# Fitting a nanobody to a TerB-C domain-containing protein

A surface that mixes charged and oily side chains poses a chemical problem: a binder must cover the hydrocarbon without stranding the charges beside it. This largely helical site, on a TerB-C domain-containing protein from an unclassified Bradyrhizobium, was such a surface. All structures and outcomes below were computed, not measured.

Target sequence: MLTWEGLDRPYTELVQLLEQRGSMPRSEFDRHARDIGLLPDGAIERINDWSFDRFDDALIEDGDVVVLAPHLRGRLSEMKDKAA

Starting nanobody: QVQLQESGGGLVQPGGSLRLSCAASGRTFNILYMSWFRQAPGKEREFVAVAWWGTDDTFYADSVQGRFTVSRDDAKNTVYLQMNSLKPEDTAVYYCAIVLIDSEGKYNRYWGQGTQVTVSS

In silico complex, binder last:
Amino acid sequence: MLTWEGLDRPYTELVQLLEQRGSMPRSEFDRHARDIGLLPDGAIERINDWSFDRFDDALIEDGDVVVLAPHLRGRLSEMKDKAA
Amino acid sequence: QVQLQESGGGLVQPGGSLRLSCAASGRTFNILYMSWFRQAPGKEREFVAVAWWGTDDTFYADSVQGRFTVSRDDAKNTVYLQMNSLKPEDTAVYYCAIVLIDSEGKYNRYWGQGTQVTVSS
């Protein structure tokens, strides 16, 4: 069900989880990614590649804590409403 | 609490087929997805396939893409793994996992006990 223009599950699942949380420890993000068949670094890279194409900026700020870019929340929400 | 019971494992020759089943029981409201993992001796558990509930969405590990098909029976809260063209490297204990969303929106994950698949000539 979570299929957005240019991004399919399982990647959209991770974005939605991070949107709900705002941020989470990297180890927690990694566990969620692995649970649905993704390598964590590859998932971040794929999502950010998509975000650059769509929003001209990275959606995920990577570090010891993984953060959804706060300035893109509005754009992401608008895109999800359109895809609904 | 949720309980998972895998079945359908066994011994099969290379090129053969097996169908695994995983039935969920207990408090199985709001299933998000069910998935298959496997663990070979001396190796870490690895993802095999996932099926999302309420849609036809699926995803597969590269190593099994095109050979394995995951499906589900919503009425029985059961997921299946059809394994074709089996290879010796598919030998592992296969585990089922389920993720549910509780009333607070929190993800709850449960694991089965596993079923052995052995591919040997």

Numbering is sequential along each chain, with no antibody scheme applied. The starting nanobody, the first working design, gathered Y33, F47 and W52 around target I36, while its F37 lay against target D35.

## 1. R109Y

R109Y was a heavy loser for predicted binding. In CDR3, R109 had formed a salt bridge with target D35, despite lying near the like charge of target R31. The mutant had no reliable pose, and losing that bridge was a plausible cause.

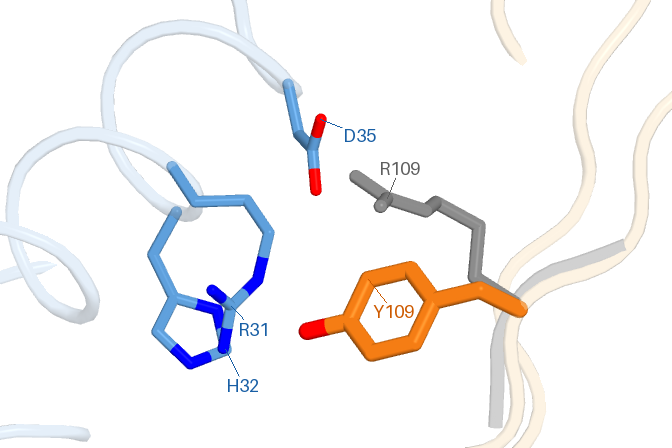
R109Y overlaid on the earlier pose near target R31 and D35, with the old side chain gray, the new one orange and target residues blue. Here and below, any dashes link polar atoms that lie close in one sampled model; only those that persist from model to model count as bonds in the text.

## 2. Y33Q, T55V, D57E and F59I

With Y33Q, T55V, D57E and F59I, the binder was predicted to bind far less avidly. Y33 had covered target I36, T55 had grazed target M1 and R9, D57 had paired with that arginine, and F59 had rested on target P10, G37 and L38. No dependable pose emerged, and no single mutation could be blamed.

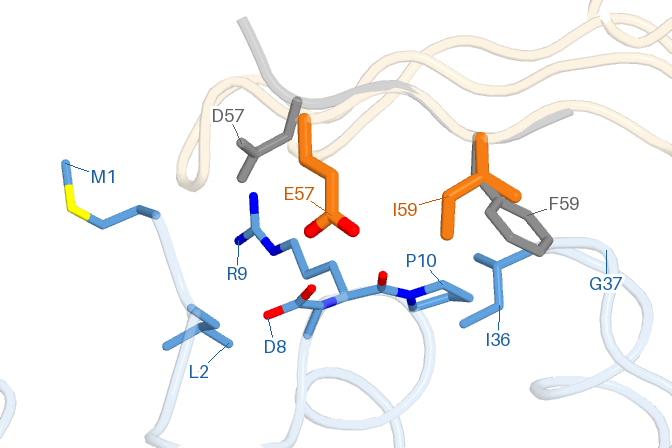
F59I and D57E overlaid on the earlier pose near target R9, P10 and G37.

## 3. Y107Q

The modelled Y107Q complex held together far less tightly than the working design's. In CDR3, Y107 had hydrogen-bonded to target E13 and leaned on target L17. Glutamine also donates hydrogen bonds, but the model could not place this mutant with confidence, suggesting that the ring's reach or surface mattered.

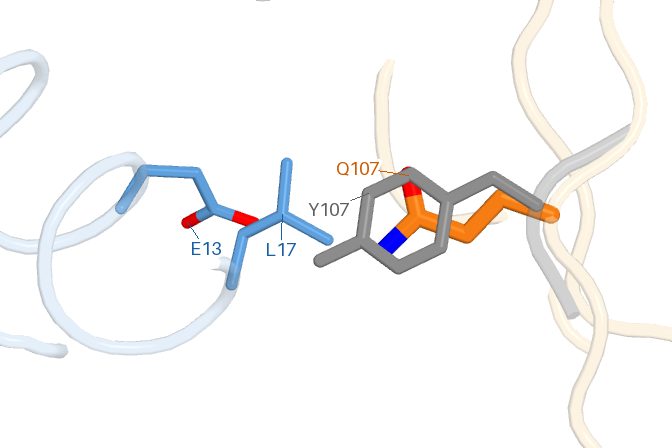
Y107Q overlaid on the earlier pose beside target E13 and L17.

## 4. W52M

The computed outcome of W52M was a loss. The CDR2 tryptophan had spanned target R9, P10 and I36. The mutant's pose was uncertain; flexible methionine probably could not replace so broad and rigid a surface.

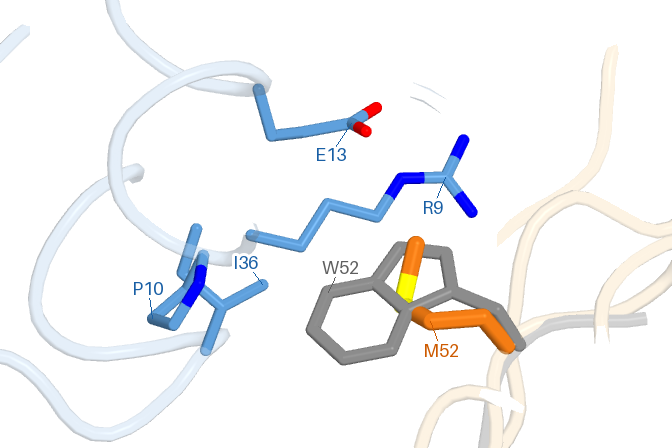
W52M overlaid on the earlier pose near target R9, P10 and I36.

## 5. V50L

Introducing V50L gave much looser predicted binding. V50, in CDR2, had only brushed target I36, and the mutant yielded no trustworthy pose. The larger leucine may have crowded the rings around that isoleucine.

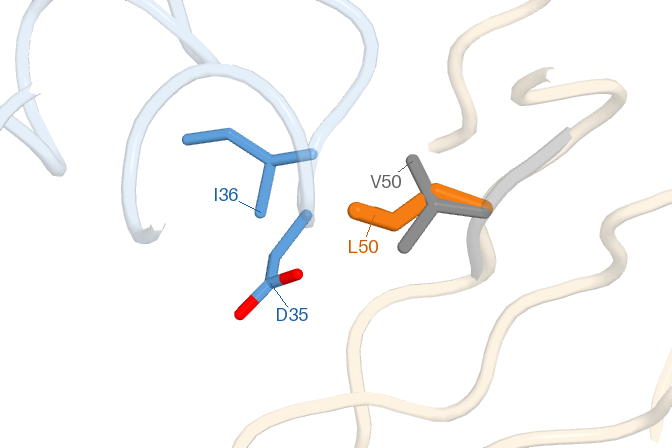
V50L overlaid on the earlier pose beside target D35 and I36.

## 6. V50G, T55Y, Y107W and R109K

In the model, the V50G, T55Y, Y107W and R109K mutant bound about as favorably as the working design. W107 lacked tyrosine's hydrogen bond but covered target E13, L14, L17, H32 and I36, while K109 kept the salt bridge to target D35.

G50 lost its light contact, Y55 settled against target R9, and Y33 gained a hydrogen bond to the backbone of target I36. Gains and losses may have cancelled, and the starting design was retained.

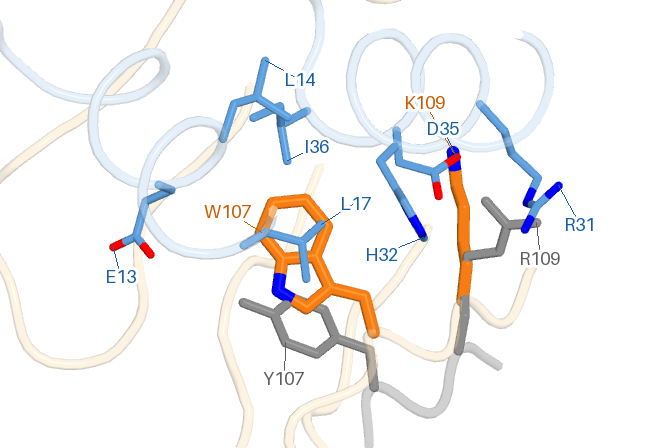
Y107W and R109K with target E13, L17, H32 and D35.

## 7. L32T

L32T was roughly neutral for predicted binding and was not kept. Leucine and threonine alike only skimmed target E13 from CDR1, so little contact appeared to be at stake.

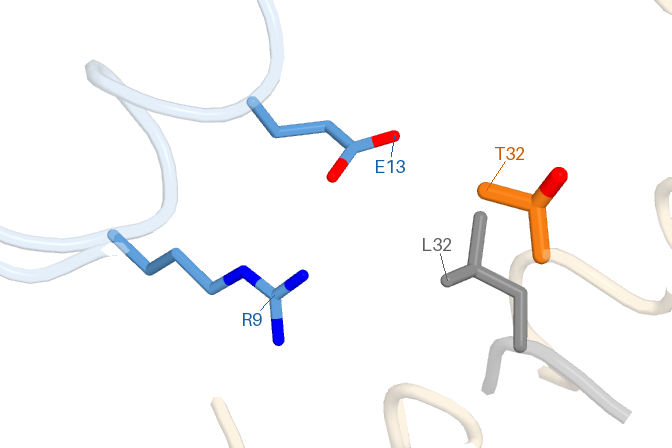
L32T near target R9 and E13.

## 8. Y107V

With Y107V, the binder was expected to bind much less avidly. No credible pose was found. Valine cannot make tyrosine's hydrogen bond to target E13 and was probably too short to cover target L17.

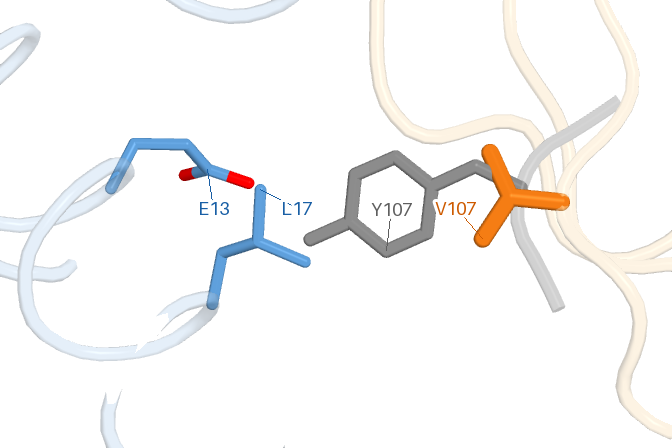
Y107V overlaid on the earlier pose beside target E13 and L17.

## 9. G105Y

The G105Y complex was predicted to be tighter, and this mutant became the working design. The CDR3 glycine had made no lasting contact, whereas tyrosine lay against target Q20, presumably extending the interface.

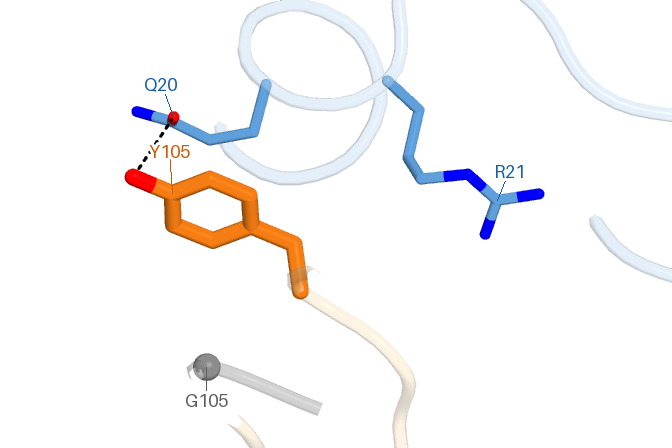
G105Y beside target Q20 and R21.

## 10. L32I

The computed outcome of L32I was a large loss. In this working design L32 rested on target E13, but the isoleucine mutant had no convincing pose. The contacts did not explain the result, since threonine, also branched near the backbone, had been tolerated earlier.

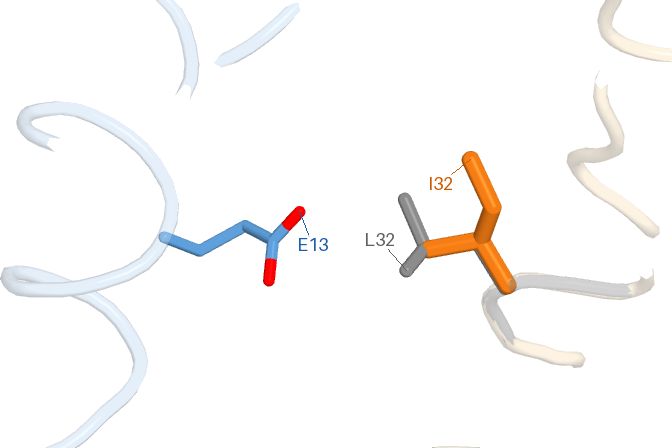
L32I overlaid on the earlier pose beside target E13.

## 11. Y33R and Y105G

Introducing Y33R and Y105G gave tighter predicted binding and a new working design. In CDR1, R33 retained tyrosine's contact with target I36 and added packing and a salt bridge to target E13. G105 merely grazed target Q20. L32's packing and Y107's hydrogen bond on target E13 lapsed, as did W52's contact with target I36.

Because Y105G restored the original glycine, this mutant differed from the start only by Y33R. Its advantage thus suggested that target E13 favored a positive partner.

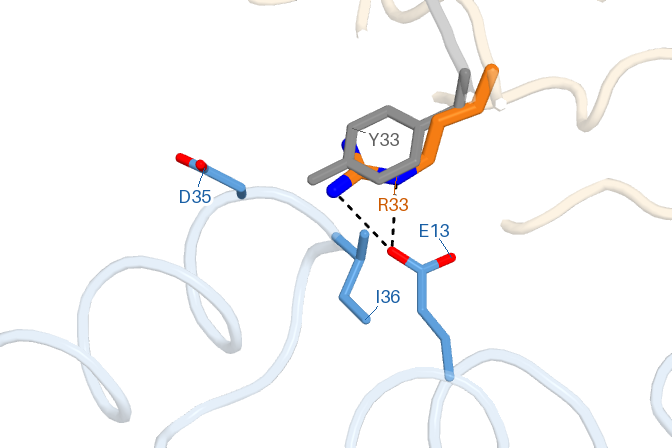
Y33R with target E13, D35 and I36.

## 12. R33Y, F59N, K106N and Y107R

In the model, the R33Y, F59N, K106N and Y107R mutant bound more favorably, and it became the working design. The salt bridge to target E13 passed from position 33 to R107, which also lay along target L17. Y33 packed against target E13 and I36, and L32 and W52 gained contact with that glutamate.

N59 traded phenylalanine's packing on target P10, G37 and L38 for a hydrogen bond to the backbone of target I36. N106 brushed target Q20, where lysine had made no stable contact. This mutant alone could not apportion the credit.

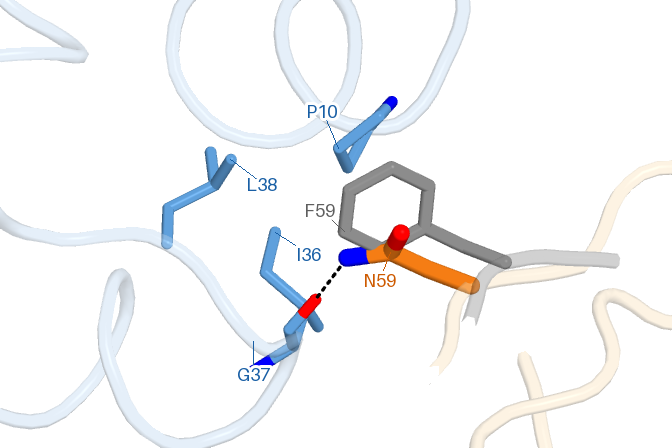
F59N with target P10, I36, G37 and L38.

## 13. R107Y

R107Y was a heavy loser for predicted binding. Tyrosine touched target L17 and H32 but gave up the salt bridge to target E13. New contacts from binder Y33 and S35 to target D35 did not compensate. This lone reversion showed that the working design depended on R107, probably for its charge.

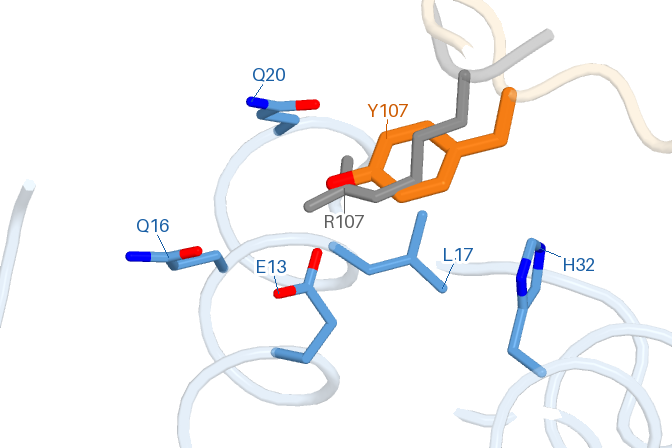
R107Y with target E13, L17 and H32.

## 14. N59F and R107L

With N59F and R107L, the binder was predicted to bind far less avidly. F59 exchanged the backbone hydrogen bond for packing on target P10 and G37. L107 met target L17 and H32, but target E13 lost both its salt bridge and its contact with Y33. Removing arginine may have sufficed, leaving the value of N59 unresolved.

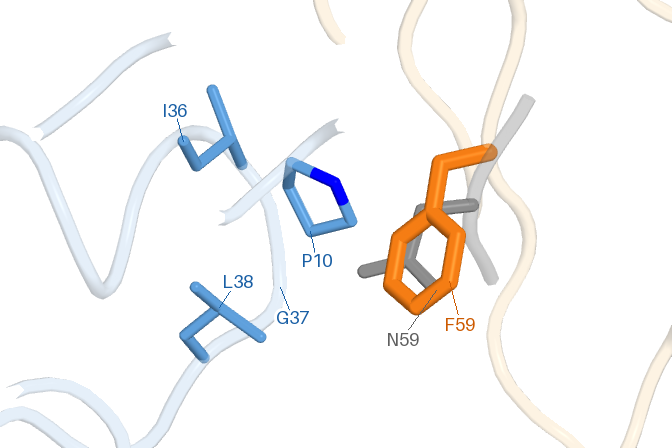
N59F with target P10, I36 and G37.

## 15. R107E

The modelled R107E complex was much looser than the working design's. Glutamate abandoned target E13 and L17 and hydrogen-bonded to target H32, close to the like charge of target E28. Y33 also left E13, forming hydrogen bonds to target H32 and D35. These apparently could not offset reversing a charge between acidic neighbors.

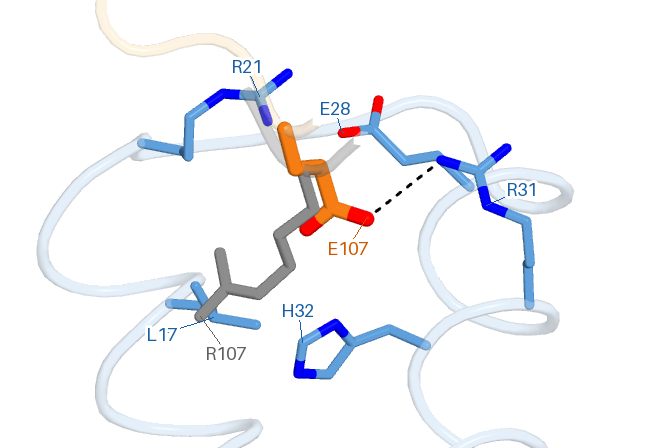
R107E near target E28 and H32, with the old binder overlaid on the new pose.

## 16. Y33W and R107P

The computed outcome of Y33W and R107P was a large loss. Tryptophan enlarged the ring that had covered target E13 and I36, while proline removed the salt bridge and constrained the CDR3 backbone. Either could have contributed, and no reliable pose emerged.

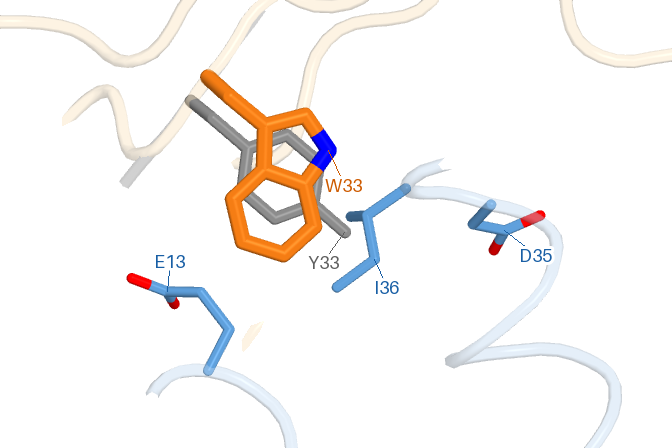
Y33W with target E13, D35 and I36.

## 17. W52Y, E104I, R107P and R109L

Introducing W52Y, E104I, R107P and R109L gave far looser predicted binding, with no dependable pose. W52 had covered target R9, P10 and I36 and hydrogen-bonded to target E13, whereas E104 had only grazed target Q20. Losing both arginine salt bridges was a likely cause, though the mutations were not separated.

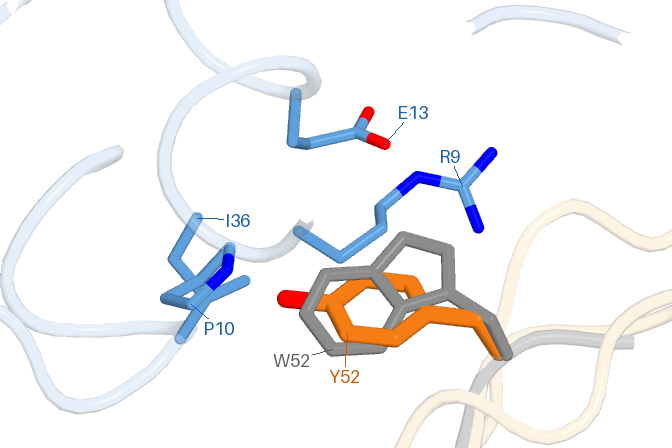
W52Y overlaid on the earlier pose near target R9, P10, E13 and I36.

## The resulting design

Mutant 12 was the best overall, differing from the start by F59N, K106N and Y107R. Its predicted binding was far better than the starting design's, and its interface was modelled with moderate confidence.

Final nanobody: QVQLQESGGGLVQPGGSLRLSCAASGRTFNILYMSWFRQAPGKEREFVAVAWWGTDDTNYADSVQGRFTVSRDDAKNTVYLQMNSLKPEDTAVYYCAIVLIDSEGNRNRYWGQGTQVTVSS

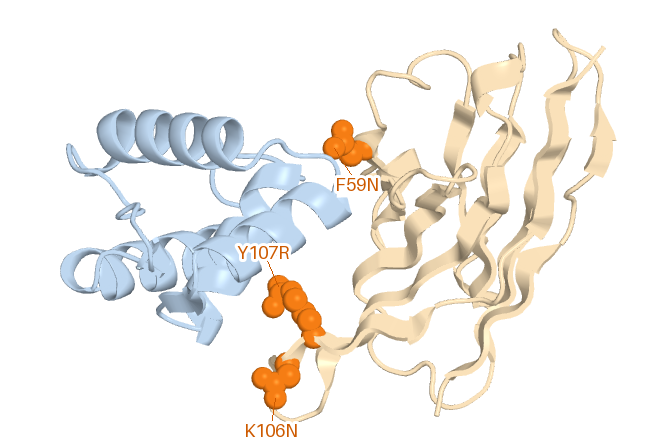
The final complex, with the target pale blue, the binder pale orange and side chains differing from the start as orange spheres.

## What the target wants

The predictions favored a hydrophobic cluster flanked by complementary charges. Binder Y33, F47, V50 and W52 surrounded target I36, with tryptophan preferred over methionine at 52. Target E13 favored an arginine partner, in the best design at binder position 107, where its long chain also covered target L17. Target D35 appeared to need a positive side chain at binder position 109. Binder D57 paired with target R9 and binder N59 bonded to the backbone of target I36, although neither was tested alone.

The predictions argued against short or acidic side chains at binder position 107, losing the charge at 109, leucine at 50 and isoleucine at 32. Extra contacts elsewhere did not make up for leaving target E13 without a partner.